Mutating a nanobody against the thiosulfate sulfurtransferase PspE

The target is PspE from the Chryseobacterium group: MRVKVNALILISVFALSSCKTQVLPENTVQTDIKQVVNSADVVLVDVRIPEQYAEATAKDAVNIPLAELSNNIDSLKGKKVVVFCNKGIQADQAVEILKKKGVDVYDGTTWKNVKAIQEEK

The starting nanobody is: QVQLQESGGGLVQAGGSLRLSCAASERISSMLQIGWYRQAPGKEREFVATITIFGIIIYADSVKGRFTISRDNAKNTVYLQMNSLKPEDTAVYYCAAAITRDDEPKVYWGQGTQVTVSS

Backbone model:
Amino acid sequence: MRVKVNALILISVFALSSCKTQVLPENTVQTDIKQVVNSADVVLVDVRIPEQYAEATAKDAVNIPLAELSNNIDSLKGKKVVVFCNKGIQADQAVEILKKKGVDVYDGTTWKNVKAIQEEK
Amino acid sequence: QVQLQESGGGLVQAGGSLRLSCAASERISSMLQIGWYRQAPGKEREFVATITIFGIIIYADSVKGRFTISRDNAKNTVYLQMNSLKPEDTAVYYCAAAITRDDEPKVYWGQGTQVTVSS
């Protein structure tokens, strides 16, 4: 959920408040990673090395190692992508790479976080 | 358990071509991903190419432009066309598939097929 505070309220304040980065209402500020992870059209991408993916990962995740993302970005365009790893650092790097190229990407942080979200229903 | 059987390896001169096949005992169209890894003597196993259930195709940088992965769902087989082979492509090539079991991806490996590229 992006900013949707619209004309109604701007009547009063709007030299200023539009500079905030919109976070705030409810839990929509972060686009609700729970909704994205559970959506029917999501691509869940584990960016760890193949050995880590094979040991354990989130349900329905595919593996695209971080080292291979830069040369394969076009394959992800037009898809809703969640990336995740062990501790979030590789996921942050993956988000930066993919966002610069216009991929609709979301930071899932860790595979355990994504799996926990899936298990909440 | 799924069986993955590689074939098509062999000895080839640098600049030559080979086509590897991986026949699967389960329907490849329902696998999360299926593709190829390789391991040279004394090295770690490395990613080569994969096709995901979403139709996403990923190549390792070292093979992009020379290798082509494809699948034939009717024959339940994945292929790796390897062109412009170099001595550094010498390795055992493994087919690997990620398949959902008990709501988790599980990875299965073939026995491997040797590719040797001589200079």
């Amino acid at each position: 959920m992006r900013v949707k505070v619209n004309a109604l309220i701007l009547i009063s304040v709007f030299a200023l408040s539009s500079c905030k980065t919109q976070v705030l209402p409810e839990n929509t500020v972060q686009t609700d990673i729970k909704q994205v992870v559970n959506s029917a059209d999501v691509v869940l991408v584990d960016v760890r090395i193949p050995e880590q993916y094979a040991e354990a990962t989130a349900k329905d995740a595919v593996n695209i190692p971080l080292a291979e993302l830069s040369n394969n970005i076009d394959s992800l365009k037009g898809k809703k992508v969640v990336v995740f790893c062990n501790k979030g650092i590789q996921a942050d790097q993956a988000v930066e790479i993919l966002k610069k190229k216009g991929v609709d990407v979301y930071d899932g942080t860790t595979w355990k976080n994504v799996k926990a979200i899936q298990e909440e229903k | 358990q799924v069986q993955l059987q590689e074939s098509g390896g062999g000895l080839v001169q640098a600049g030559g071509s080979l086509r590897l096949s991986c026949a699967a005992s389960e329907r490849i169209s329902s696998m999360l991903q299926i593709g190829w890894y390789r391991q040279a003597p004394g090295k770690e196993r490395e990613f080569v190419a994969t096709i995901t259930i979403f139709g996403i195709i990923i190549y390792a940088d070292s093979v992009k432009g020379r290798f082509t992965i494809s699948r034939d769902n009717a024959k339940n087989t994945v292929y790796l066309q390897m062109n412009s082979l170099k001595p550094e492509d010498t390795a055992v090539y493994y087919c690997a598939a990620a398949i959902t079991r008990d709501d988790e991806p599980k990875v299965y490996w073939g026995q491997g097929t040797q590719v040797t590229v001589s200079s």

The site runs from the target's helical Pro50, Tyr53 and Ala54, through a loop bearing Thr57, Lys59 and Asp60, to a hydrophobic patch around Val43, Val62, Ile64 and Leu76. Every structure and outcome here is computed, not measured. Numbering is sequential along each chain, not by an antibody scheme. Each candidate carries nanobody mutations made on the baseline, the best design so far.

Once Leu32 to Asn, Phe54 to Leu, Asp103 to Gly and Pro105 to Val are made, the predicted interaction is undermined. Asn32 and Gly103 gain hydrogen bonds and Val105 reaches target Tyr53, but the salt bridge to target Lys59 goes, as does position 54's contact with target Val62. Those losses may outweigh the gains.

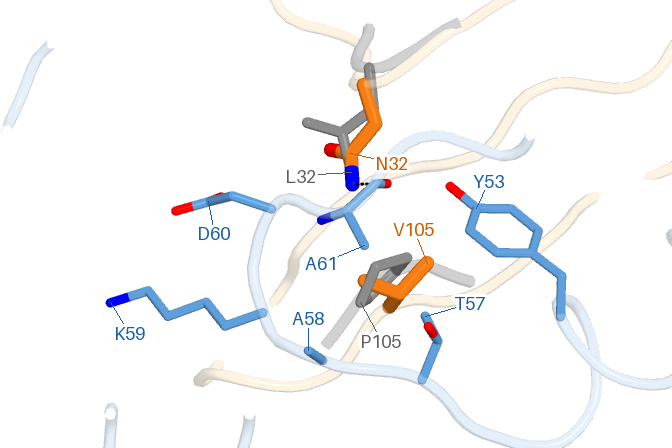
Pro105 to Val and Leu32 to Asn, old side chains gray and new orange, with target Tyr53, Thr57, Asp60 and Ala61 in blue. Each close-up shows one of several predicted models, with close polar atoms joined by dashes; the text follows the consensus of the predictions, so the two can differ.

Relative to the baseline, Leu32 to Phe, Thr52 to Met, Ala98 to Tyr and Val107 to Trp greatly weaken the predicted association. No reliable binding geometry emerges. All four enlarge interface residues, so crowding is plausible.

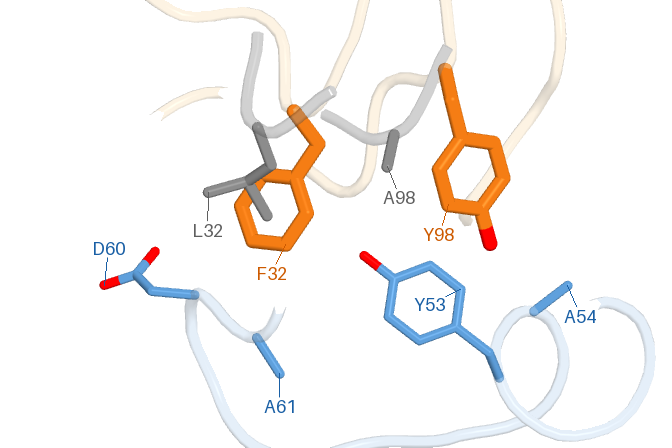
Leu32 to Phe and Ala98 to Tyr, with target Tyr53, Ala54, Asp60 and Ala61.

Following Phe54 to Leu, Ile56 to Leu, Glu104 to Asp and Val107 to Met, the modelled complex is less stable. Leu54 loses target Val62 and Leu56 loses target Leu76, while the other two keep their partners. Shape may matter here as well as hydrophobicity.

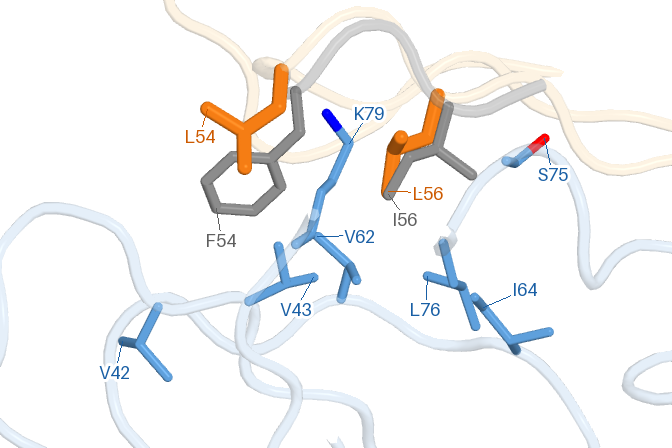
Ile56 to Leu and Phe54 to Leu, with target Val43, Val62 and Leu76.

The predicted effect of Ile56 to Asp on binding is strongly detrimental. Isoleucine lies against target Ser75, Leu76 and Lys79, whereas aspartate only hydrogen-bonds to Ser75. A carboxylate probably cannot repay the lost nonpolar contact.

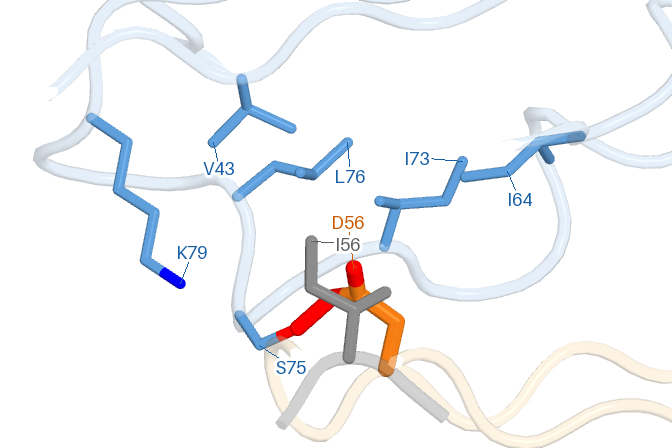
Ile56 to Asp, with target Ser75, Leu76 and Lys79.

Once Phe54 to Arg is made, the predicted interaction is strengthened. The ring rests on target Val43 and Val62; arginine instead reaches the target backbone at Ala40, Asp41 and Val42, where its hydrogen bonds likely explain the gain. This becomes the baseline.

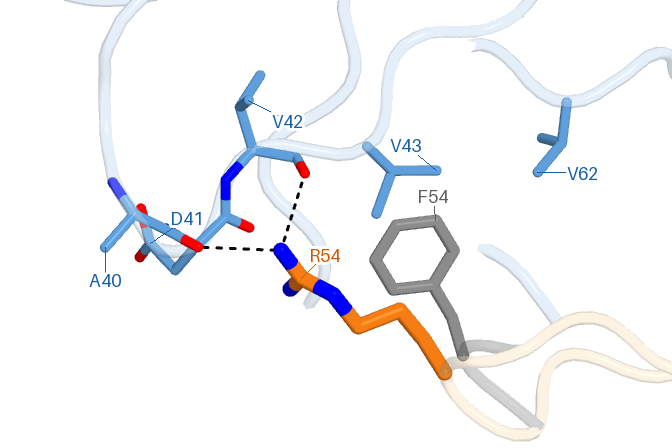
Phe54 to Arg, with target Ala40 through Val43 and Val62.

Relative to this baseline, Thr52 to Glu, Ile56 to Leu, Ile57 to Glu and Asp103 to Ser weaken the predicted association. The glutamates preserve existing contacts, but Leu56 leaves target Val43 and Leu76, and neutral Ser103 forfeits the salt bridge to target Lys59.

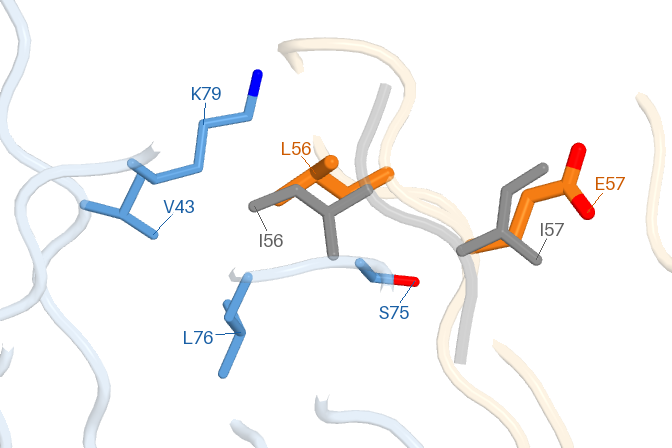
Ile56 to Leu and Ile57 to Glu, with target Val43, Ser75, Leu76 and Lys79.

Following Met31 to Val, Leu32 to Asn, Arg54 to Phe and Pro105 to Gln, the modelled complex is less stable. Gln105 adds hydrogen bonds to the target's Tyr53 and its backbone at Asp60 and Ala61. However, the arginine's bonds vanish, and binder Ile56 loses target Val43 and Leu76.

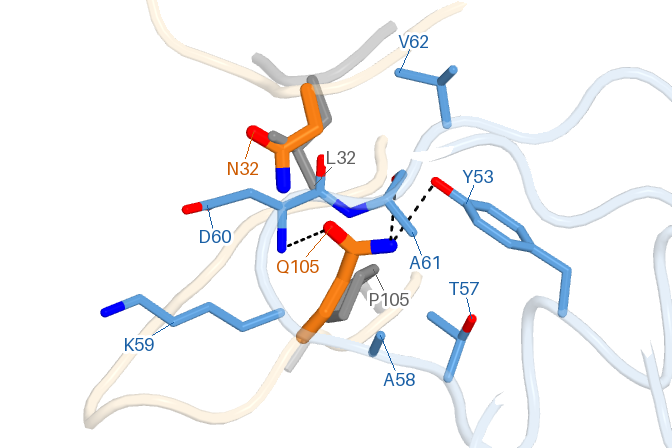
Pro105 to Gln and Leu32 to Asn, with target Tyr53, Asp60 and Ala61.

The predicted effect of Leu32 to Asn alone is strongly detrimental. Packing against target Asp60 gives way to a hydrogen bond, and binder Ile56 slips off target Ser75. In this setting, the polar contact seems a poor exchange.

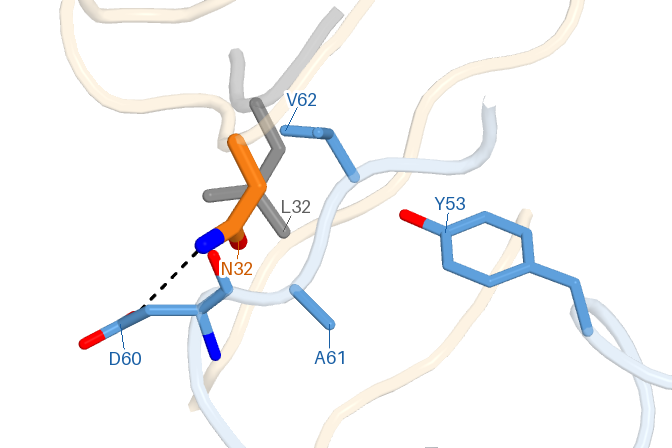
Leu32 to Asn, with target Asp60, Ala61 and Val62.

Once Leu32 to Asn, Arg54 to Leu, Ile99 to Leu and Pro105 to Gln are made, the predicted interaction is strengthened, and all four are carried forward. Gln105 keeps proline's contacts with target Tyr53 and Thr57 while hydrogen-bonding to Tyr53 and the target backbone at Asp60 and Ala61. Asn32 rests against target Asp60, Leu54 only grazes the hydrophobic patch, and Leu99 makes no lasting contact. The nanobody also repositions, its Tyr37 bonding to the backbone of target Pro50. Asn32 and Gln105 appear together in an earlier losing candidate, so their value apparently depends on context.

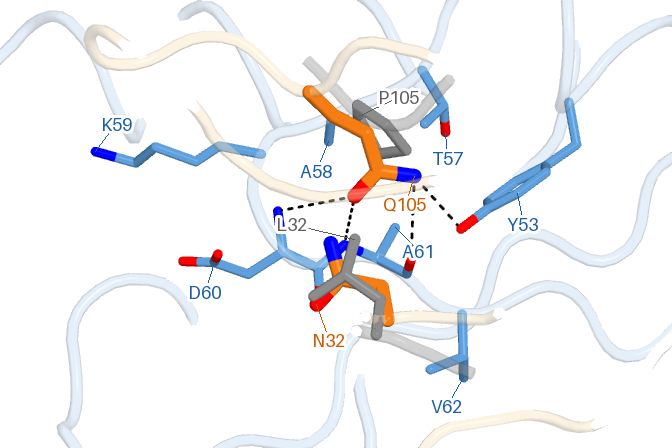
Pro105 to Gln and Leu32 to Asn, with target Tyr53, Thr57, Asp60 and Ala61.

Relative to the new baseline, Ile56 to Leu, Ala98 to Arg, Asp103 to Gly and Val107 to Glu greatly weaken the predicted association. The nanobody cannot be placed reliably. Possible causes include new charges beside target Tyr53 and Ala54 and removal of the salt bridge to target Lys59.

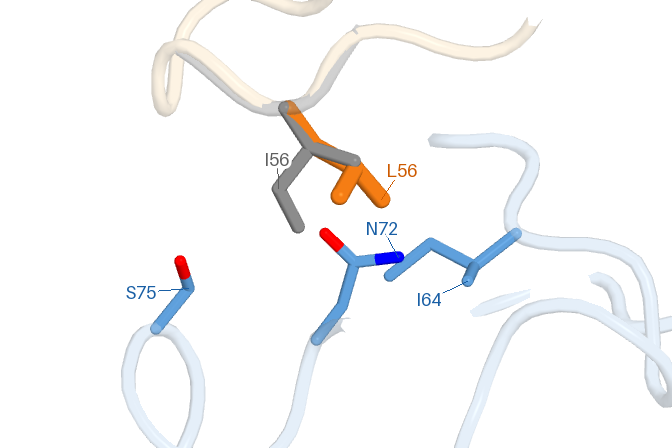
Ile56 to Leu, overlaid on the baseline's pose, with target Ile64, Asn72 and Ser75.

Following Ile53 to Arg, Gln105 to Pro, Lys106 to Ser and Val107 to Phe, the modelled complex is much less stable. Arg53 pairs with target Asp60 and Phe107 reaches target Tyr53, but proline cannot supply glutamine's hydrogen bonds. The nanobody moves, losing framework bonds to target Pro50 and Glu51.

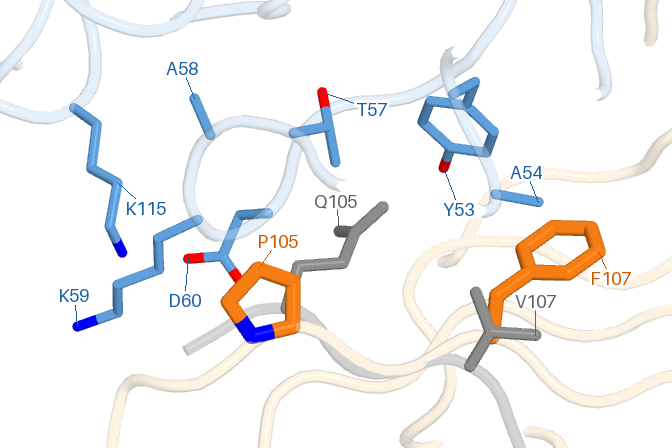
Gln105 to Pro and Val107 to Phe, with target Tyr53, Ala54 and Thr57.

The predicted effect of Ile58 to Met is about neutral. Methionine keeps target Pro65 and Glu68 and adds target Ile64, without evident benefit. The baseline retains isoleucine.

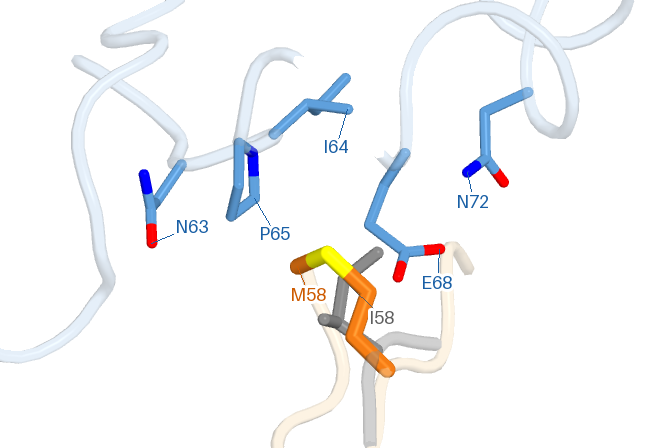
Ile58 to Met, with target Ile64, Pro65 and Glu68.

Once Glu104 to Met is made, the predicted interaction is essentially preserved. Glutamate only brushes target Lys115 and methionine finds no steady partner, so little seems at stake, although binder Gln105 loses its bond to target Asp60. The baseline stands.

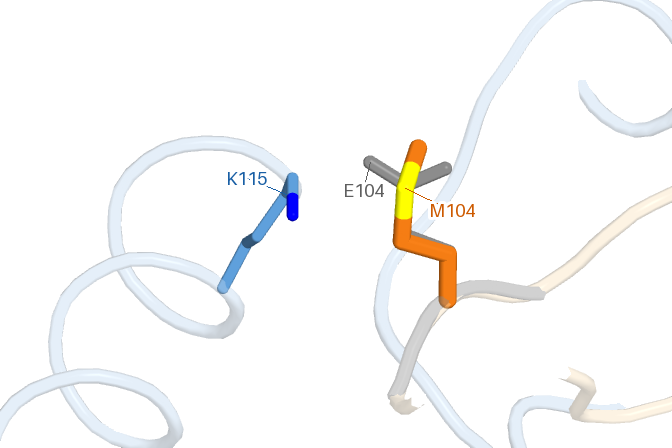
Glu104 to Met, with target Lys115.

Relative to the baseline, Leu54 to Asp, Thr100 to Arg, Glu104 to Trp and Val107 to Tyr greatly weaken the predicted association. Threonine touches target Lys59 and hydrogen-bonds to target Asp60; arginine offers only a salt bridge to the latter. Asp54 brings charge near hydrophobic target Val43, and the nanobody shifts, breaking its Tyr37 bond to target Pro50.

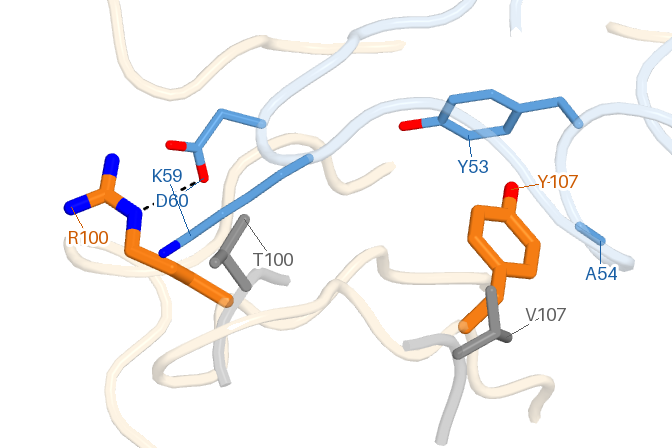
Thr100 to Arg and Val107 to Tyr, with target Tyr53, Ala54, Lys59 and Asp60.

Following Ile53 to Arg, Leu99 to Ile, Asp102 to Gly and Gln105 to Val, the modelled complex is much less stable. Val105 still meets target Tyr53 and Thr57 but lacks glutamine's hydrogen bonds, and Arg53 has no steady partner. The pose changes, again costing binder Tyr37 its bond.

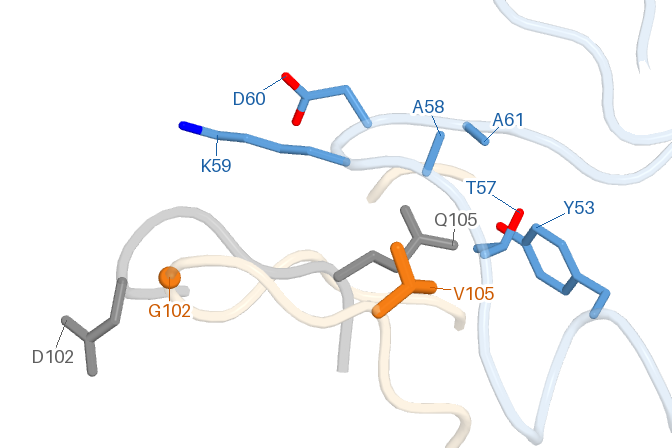
Gln105 to Val and Asp102 to Gly, with target Tyr53, Thr57 and Lys59.

The predicted effect of Gly55 to Asp with Gln105 to Phe is favorable, and both enter the baseline. Phe105 trades hydrogen bonds for a ring lying against target Tyr53, Ala56 and Thr57, while binder Asn32 gains a bond to the backbone of target Ala61. Asp55 has no lasting contact, making the ring the likelier contributor, though neither mutation is tested alone.

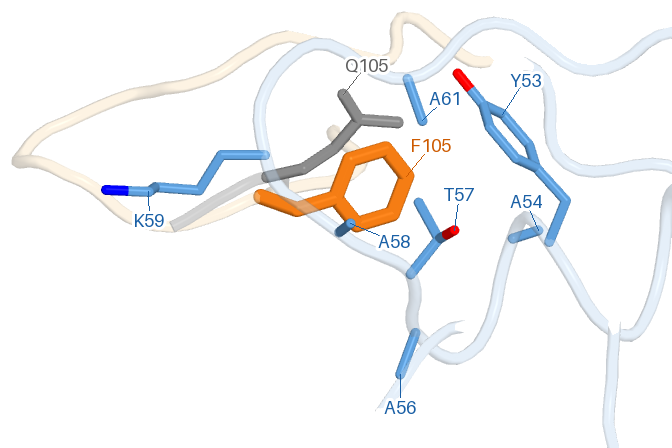
Gln105 to Phe, with target Tyr53, Ala56 and Thr57.

Once Phe105 to Ile is made, the predicted interaction is undermined. Isoleucine keeps target Tyr53 and Thr57 but misses Ala56, suggesting that this surface suits a broad ring better than a smaller branched chain.

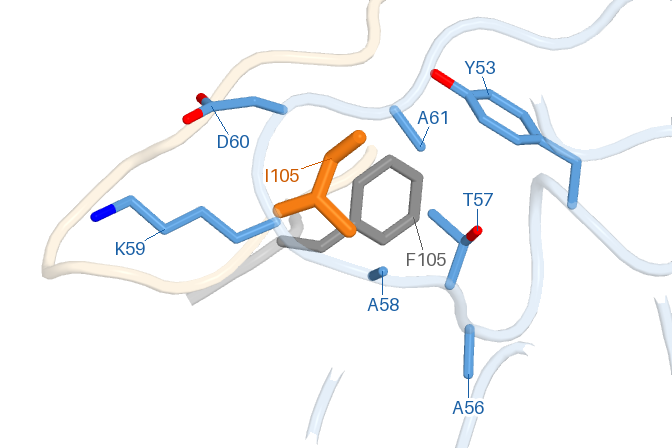
Phe105 to Ile, with target Tyr53, Ala56 and Thr57.

The best design combines Leu32 to Asn, Phe54 to Leu, Gly55 to Asp, Ile99 to Leu and Pro105 to Phe. It is predicted to bind far better than the start, with a confidently modelled interface: QVQLQESGGGLVQAGGSLRLSCAASERISSMNQIGWYRQAPGKEREFVATITILDIIIYADSVKGRFTISRDNAKNTVYLQMNSLKPEDTAVYYCAAALTRDDEFKVYWGQGTQVTVSS

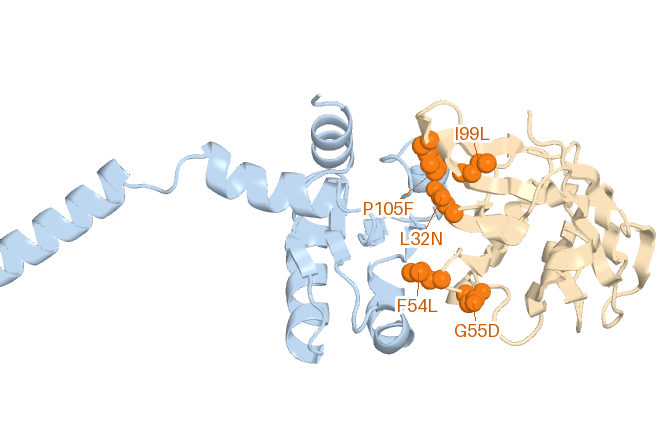
The final complex, target pale blue and nanobody pale orange, with side chains that differ from the start as orange spheres.

Against this target, the predictions favor phenylalanine at binder position 105, covering target Tyr53, Ala56 and Thr57, and isoleucine at binder position 56, against target Ile64, Asn72 and Ser75. In the favored pose, the binder's polar Asn32, Thr100 and Asp103 hold the target loop from Lys59 to Ala61, while its framework Tyr37 and Phe47 meet target Pro50 and Glu51.

Binder positions 32 and 54 depend on context: single mutations favor leucine at 32 and arginine at 54, yet the best combination has neither. Positions 58 and 104 tolerate methionine. The predictions argue most directly against aspartate at 56 and isoleucine in place of Phe105. Leucine at 56, arginine at 53, larger residues at 98 or 107, and removal of Asp103 also look worth avoiding, although each is tested only alongside other mutations.